# Substitutions in a minibinder against a DUF222 domain-containing protein from Thermomonosporaceae

Target sequence: MSDEEAWRAEEEAWRAQEAAWHAEADSVFAALLAKVEVERPAPGSRFVSELESEAAGWLVSLALRCDEREYVEAWCLRLGHGLPSGHPMLGLSGLCIGHLSRRFGCVSSEARALVEELAARCRRDPTDVDGNAISGLEDVESYAPRHPRIAKLARWPRRTWYRLRSKFGRS

Starting binder sequence: MSKKVKFEDLPEHVKEAIRKAIKKQRKYAPPGKPFHFFYYVPGDDDEPDIYFPVYVDEDGNEPNLEIYEFNLLQ

Folding the sequences together gives this model.
């Protein structure tokens, strides 16, 4: 197999992997949003079920590793707008937008507005939105500022495919 | 998929990262009110991502720390 053919095969495998991630993550996030329409835990509740834990893992891992920035932004927006006050994934949605700004050097205006609002809510009442939203805003302001002067260079690998391939290809 | 793990079973550098995250988040904890948040430690080729909900009660105690691993390719 030529080097060009090997490269194209790797790109196809990566795209198939991301499509599989989207299908699984979509199902988990949709289930979470459906759950909160029925169940409204009290603010400050220490309840975290397997569904919330699975959704948090998906969101963080996609923000760190998925190459489709707009896909991950869309879920951060849906979760950040749709989850009730006190839900721990509100701050996490803002944190994950910060991750995207660091990886890609940009975020949409909608994503920026979300993280700005979540951080403002945290400053008014941290039992409403946790401090991850402020951490996310710090990253957005550093890596994708509204009025760029000197933006920080992205510090994370643009793609983590080699890490994932190594983990599965060793056997 | 997430998998629950015990704090004591984590590598020491992961435990230290968790302790630092809790300390950082206390800056936002209002006195006398409970709060919670998620935090994570990214893995590498041989380690899964570690993430966890952290709950701090109204007295400032952390009575129940639940830790989860997540492996994106499983």
């Amino acid at each position: 197999m030529s080097d060009e053919e090997a490269w194209r095969a790797e790109e196809e495998a990566w795209r198939a992997q991301e499509a599989a991630w989207h299908a699984e993550a979509d199902s988990v996030f949709a289930a979470l949003l459906a759950k909160v329409e029925v169940e409204r835990p009290a603010p400050g509740s220490r309840f975290v079920s397997e569904l919330e834990s699975e959704a948090a893992g998906w969101l963080v891992s996609l923000a760190l590793r998925c190459d489709e920035r707009e896909y991950v932004e869309a879920w951060c927006l849906r979760l950040g707008h749709g989850l009730p006050s006190g839900h721990p994934m509100l701050g996490l949605s803002g944190l994950c937008i910060g991750h995207l700004s660091r990886r890609f050097g940009c975020v949409s205006s909608e994503a920026r507005a979300l993280v700005e609002e979540l951080a403002a809510r945290c400053r008014r009442d941290p039992t409403d939105v946790d401090g991850n939203a402020i951490s996310g805003l710090e990253d957005v302001e550093s890596y994708a500022p509204r009025h760029p002067r000197i933006a920080k260079l992205a510090r994370w690998p643009r793609r983590t495919w080699y890490r994932l391939r190594s983990k599965f290809g060793r056997s | 998929m997430s998998k629950k793990v015990k704090f004591e079973d984590l590598p020491e550098h992961v435990k230290e990262a968790i302790r630092k995250a809790i300390k950082k988040q206390r800056k936002y904890a209002p006195p006398g009110k409970p709060f919670h948040f998620f935090y994570y430690v990214p893995g590498d080729d041989d380690e899964p991502d570690i993430y966890f909900p952290v709950y701090v009660d109204e007295d400032g105690n952390e009575p129940n720390l639940e830790i989860y691993e997540f492996n994106l390719l499983q």

Every structure and binding outcome described here is computed, and none is measured.

## 1. Y68F and F70Y

My reading of the predictions for Y68F with F70Y is that they probably make no real difference. Binder position 68 rests against target S53 with or without its hydroxyl. At position 70, tyrosine still lies on target G57 and W58, exchanges S61 for E54, and adds a hydrogen bond to W58. That gain may be offset by the loss of the bond between binder Q25 and target N132. The starting design remains the parent sequence, the best so far on which each variant is built.

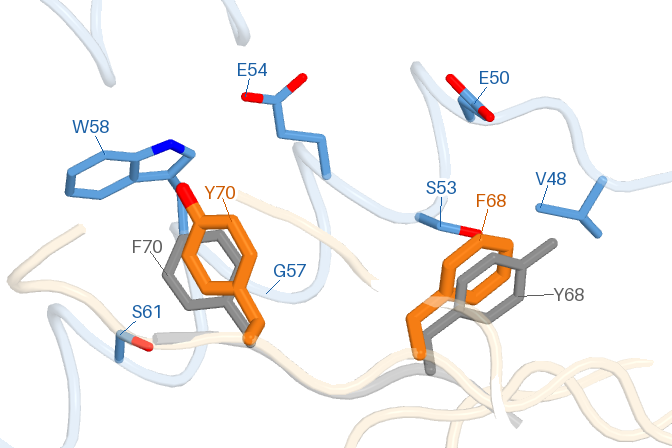
F70Y and Y68F near target S53, E54, G57 and W58, with old side chains in gray, new ones in orange and target residues in blue. The close-ups each come from a single predicted structure, whose polar contacts are dashed; the text goes by what most predictions agree on, which may be fewer bonds.

## 2. Q25L, P42M and G43V

Q25L, P42M and G43V likely make a looser binder than the parent sequence, and the model cannot place it reliably. Leucine cannot form the hydrogen bonds that the helical Q25 makes to target G131 and N132. Binder P42 and G43 only graze the target, but replacing proline and glycine could reshape their loop. The substitutions are discarded.

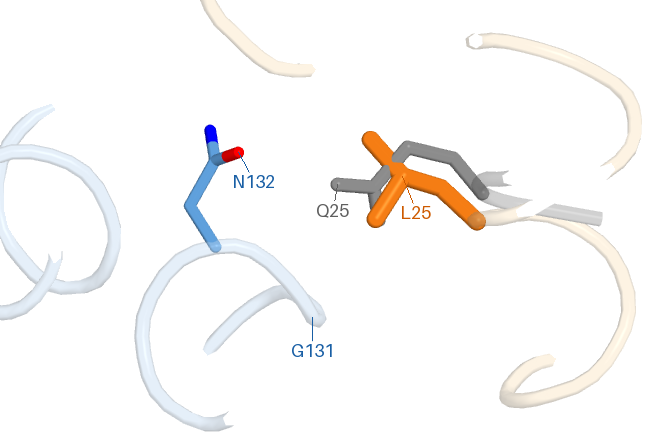
Q25L beside target G131 and N132.

## 3. F35T and L72F

There is reason to expect that F35T with L72F makes binding neither stronger nor weaker. Binder position 35 is marginal with either residue. In a shifted pose, F72 keeps target W58 and S61, trading W21 and R65 for L62 and W161. One set of largely hydrophobic contacts seems to substitute for another, and the parent sequence stands.

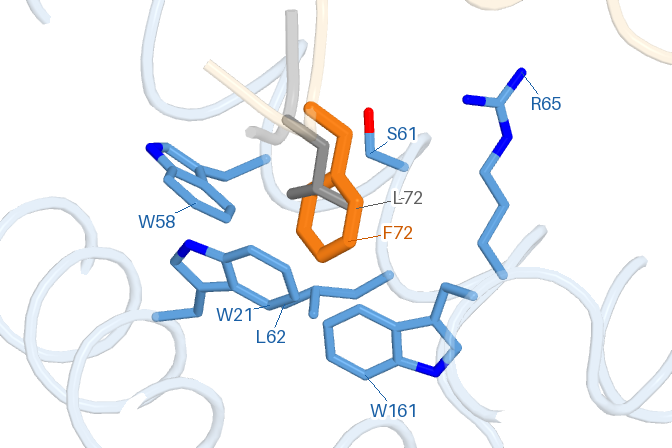
L72F among target W21, W58, S61, L62, R65 and W161.

## 4. P30V and E47N

I read P30V with E47N as a probable gain in predicted affinity. Binder P30 leans on target P126, whereas the branched valine also reaches T127. Binder position 47 has no stable contact before or after, although asparagine removes a charge from an acidic loop. Either change could help. Binder Q25 loses its hold on target G131 and N132, so those contacts appear dispensable here. This variant becomes the parent sequence.

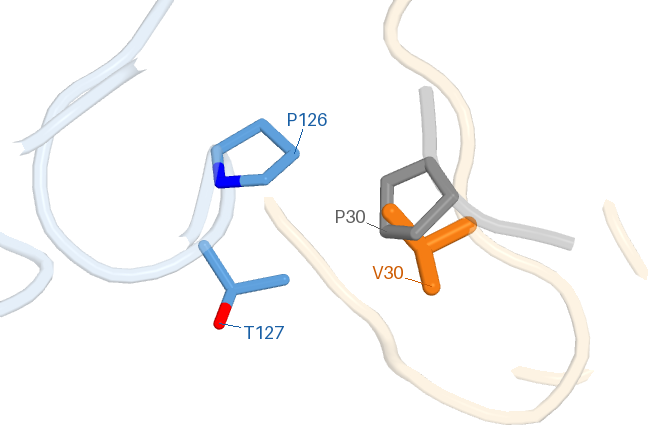
P30V next to target P126 and T127.

## 5. A29S and F38Y

A29S and F38Y likely make a far looser binder in the model. Binder position 29 stays clear of the target. F38 occupies a nonpolar patch formed by target V48, A56, P88, M89 and L92. Tyrosine keeps all but V48, retains the backbone hydrogen bond to N132, and adds a bond to the backbone of E52. Such modest changes do not readily explain so large a loss, and the variant is set aside.

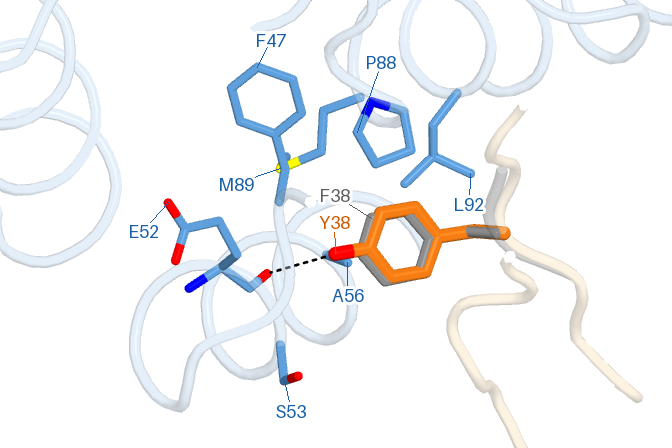
F38Y among target E52, A56, P88, M89 and L92.

## 6. F37R, L72V and L73F

There is reason to expect much weaker binding from F37R, L72V and L73F, and no reliable binding mode emerges. Arginine replaces a ring that rests on target D130. Valine shortens the side chain that spans target W21, W58, S61 and R65, while phenylalanine enlarges a neighbor that has no stable contact. Lost packing is a plausible cause, and the parent sequence is retained.

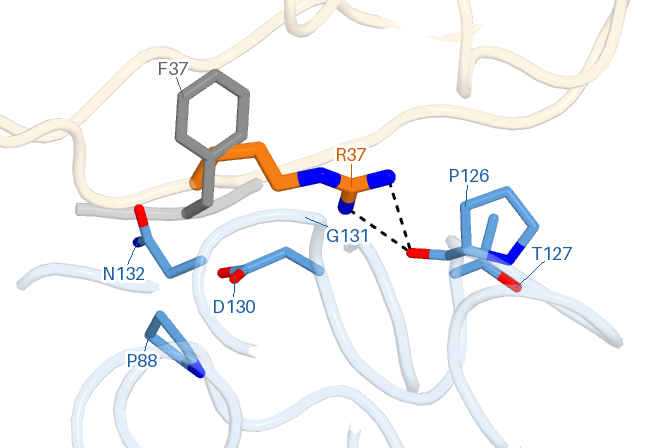
F37R near target D130, G131 and N132.

## 7. E66L and L72Y

For E66L with L72Y, my reading is a large loss in predicted affinity, with the binder's placement uncertain. Binder E66 only brushes target V48, while L72 lies against target W21 and W58. Phenylalanine is tolerated at position 72 in variant 3, so ring size alone seems an unlikely cause. The added hydroxyl or the lost charge at position 66 could be responsible. Neither substitution is kept.

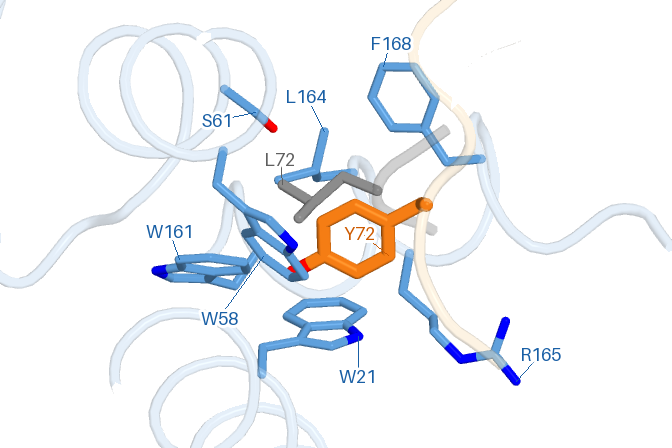
L72Y near target W21, W58, S61 and W161.

## 8. H36D and D45E

H36D and D45E are predicted to make a much looser binder, without a dependable pose. Binder H36 sits against target S45 and P88 and hydrogen-bonds to the backbone of R46. Aspartate lacks the ring and, being charged, may be a poor partner for this backbone. D45E is a conservative change at a residue that scarcely meets target T160, which casts more suspicion on H36D. The parent sequence is unchanged.

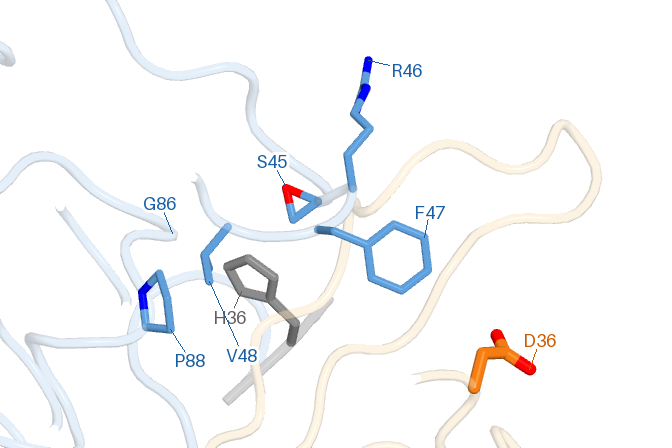
H36D near target S45, R46 and P88, with the variant laid onto the earlier design's pose.

## 9. A29S, F38Y and P53Y

There is reason to expect that A29S, F38Y and P53Y make binding far stronger. This variant differs from variant 5 only by P53Y, so that substitution accounts for the reversal in this background. Proline touches target V48, whereas tyrosine covers both V48 and P88, and probably suits the binder's strand better. Binder Y38 keeps target A56, P88, L92 and N132, and binder S29 grazes target P126.

The pose also shifts. Binder K24 forms a salt bridge with target E138, binder Q25 regains its bond to target G131, and binder S2 moves from target E54 to S53. All three substitutions pass into the parent sequence.

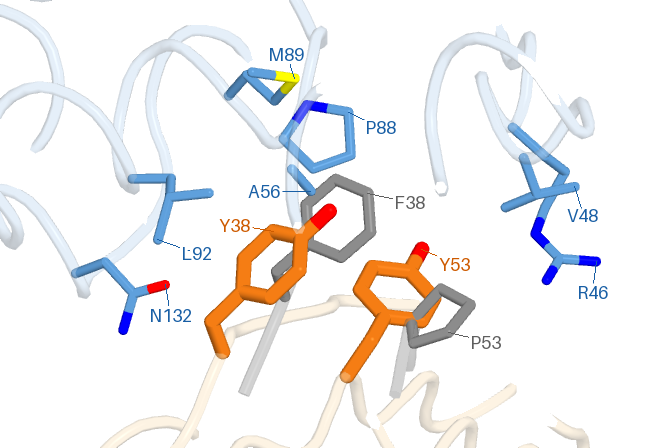
F38Y and P53Y near target V48, A56, P88, L92 and N132.

## 10. K24Y and F37N

I read K24Y with F37N as a steep fall in predicted affinity. Tyrosine gives up the salt bridge to target E138 and finds no other partner, while position 37 is peripheral with either residue. The pose moves and binder Q25 leaves target G131, suggesting that the helix has lost an anchor. The variant is dropped.

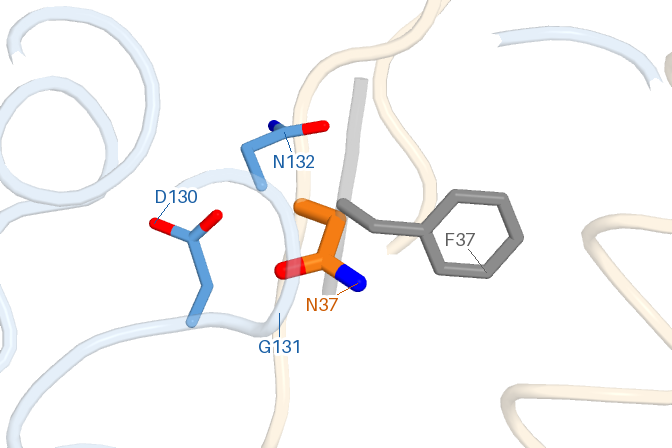
F37N near target D130, G131 and N132.

## 11. E8K and I50G

E8K and I50G likely make a tighter binder than the parent sequence, according to the model. Neither position has a stable target contact before or after, and binder Y51 even loses its contact with target L95. The contacts do not explain the gain, which might arise indirectly from altered charge or strand flexibility. Both substitutions are carried forward.

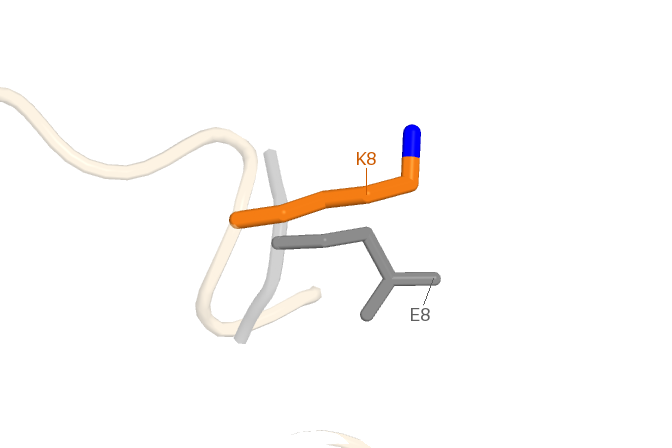
E8K, with no target residue close enough to be drawn.

## 12. F37L and L73V

There is reason to expect that F37L with L73V weakens binding greatly. Binder L73 now lies on target W21, W58 and S61. Valine preserves its backbone hydrogen bonds to target S61 and R65 but no longer reaches W21. L37 gains contact with target D130, while binder H36 stops packing there and binder V30 leaves target P126. Poorer packing in either region may be the cause, and the parent sequence stays.

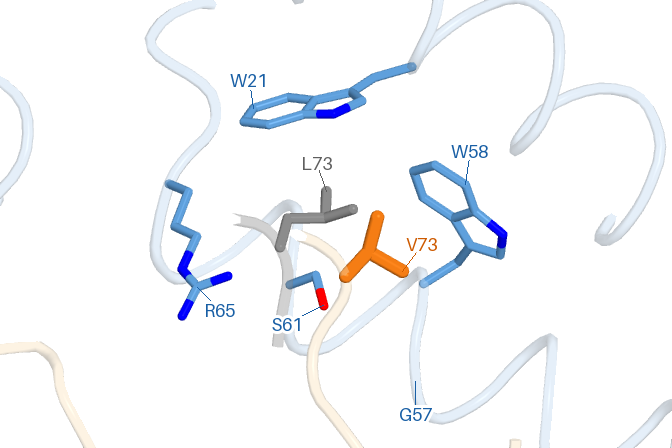
L73V beside target W21, W58, S61 and R65.

## 13. D49S and E66K

My reading of D49S with E66K is a large loss in predicted affinity. In the parent sequence, binder D49 pairs with target R65 and binder E66 with target R46. Both salt bridges disappear: serine hardly reaches R65, and lysine hydrogen-bonds to target S53 instead. The arginines appear to favor acidic partners, although the two effects cannot be separated. The substitutions are not adopted.

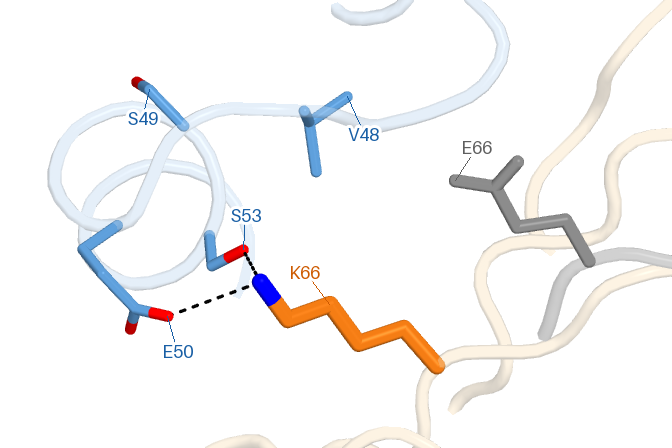
E66K near target V48, E50 and S53, with the old binder laid onto the new pose.

## 14. Y28F, F37E and Y40I

Y28F, F37E and Y40I are expected to make a far looser binder, and the complex is modelled without confidence. Y28F preserves the ring that rests on target G131 and I134. Y40I removes the ring lying against target L64, and F37E introduces an acid near target D130. The latter two look more disruptive, but neither is tested alone. The parent sequence is kept.

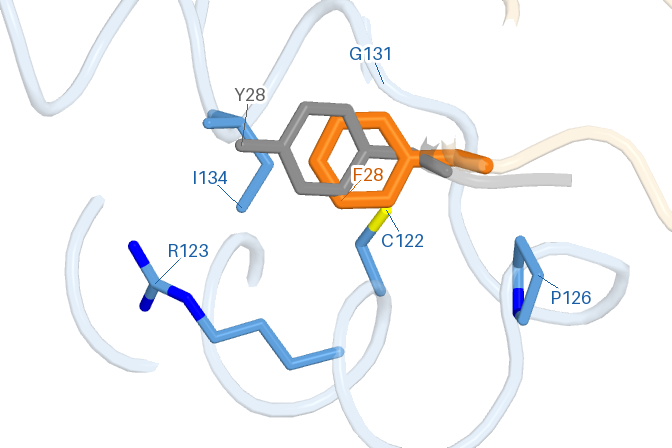
Y28F near target P126, G131 and I134.

## 15. K24L and Y55L

There is reason to expect much weaker binding from K24L with Y55L, which yield no trustworthy pose. Leucine cannot pair with target E138 as binder K24 does, nor offer target R46 the flat aromatic face of binder Y55. Either loss could matter, and the variant is rejected.

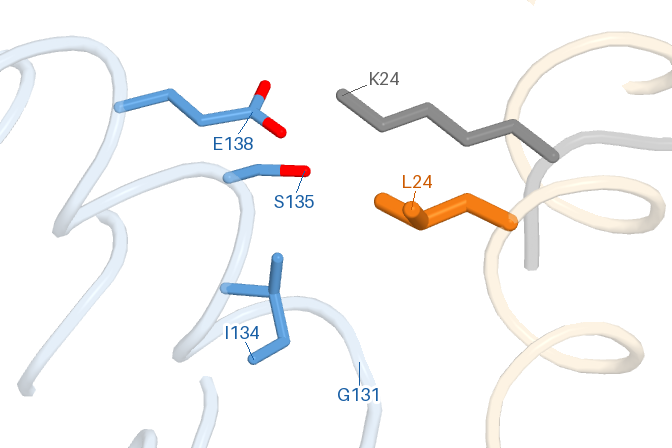
K24L near target I134, S135 and E138.

## 16. K24R and Y55A

I read K24R with Y55A as a sharp drop in predicted affinity. Arginine keeps the positive charge but bonds to target S135 rather than E138, and alanine is too short to reach target R46. As the pose shifts, binder H36 parts from target D130 and binder S2 from target S53. Conserving the charge is not enough in this combination, so the parent sequence stands.

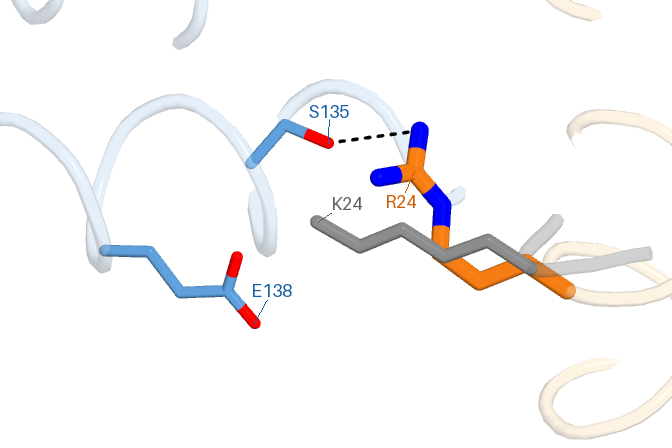
K24R beside target S135 and E138.

## What the predictions favor

The best design is variant 11, which carries E8K, A29S, P30V, F38Y, E47N, I50G and P53Y. Its interface is modelled with confidence, and it is predicted to bind far better than the starting design.

Final binder sequence: MSKKVKFKDLPEHVKEAIRKAIKKQRKYSVPGKPFHFYYYVPGDDDNPDGYFYVYVDEDGNEPNLEIYEFNLLQ

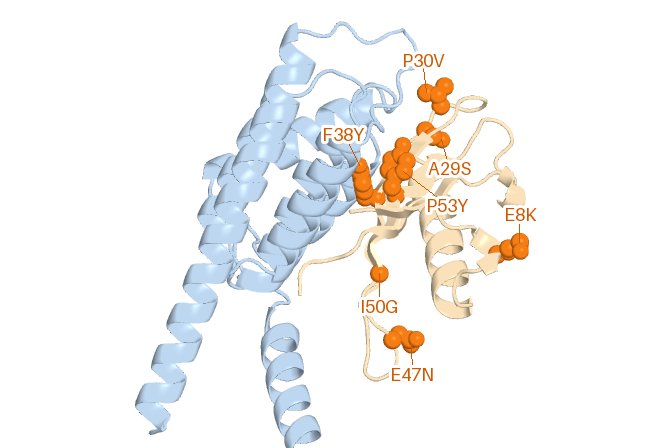
The final complex, with the target in pale blue, the binder in pale orange and side chains that differ from the start as orange spheres.

The predictions favor aromatic side chains on the binder's strands. Y53 over target V48 and P88 has the clearest support, alongside Y38 on target A56, P88 and L92. Binder Y40 and Y51 cover target L64, with Y51 also bonding to H99. Binder H36 meets target P88 and D130, and binder Y55 rests on target R46.

Around this core, nonpolar packing comes from binder F70 on target A56 and G57, binder L73 on target W21 and W58, binder Y28 on target I134, and binder V30 on target P126. Complementary charges complete the interface: lysine at 24 for target E138, and acids at 49 and 66 for target R65 and R46.

The predictions argue against breaking those charge pairs, shrinking positions 40, 55, 72 or 73, placing an acid at 36, or introducing A29S and F38Y without P53Y. Every variant that replaces F37 also fares poorly, despite its slight contact. Because substitutions are always made in groups, most of these cautions apply to combinations and remain inferences for any single residue.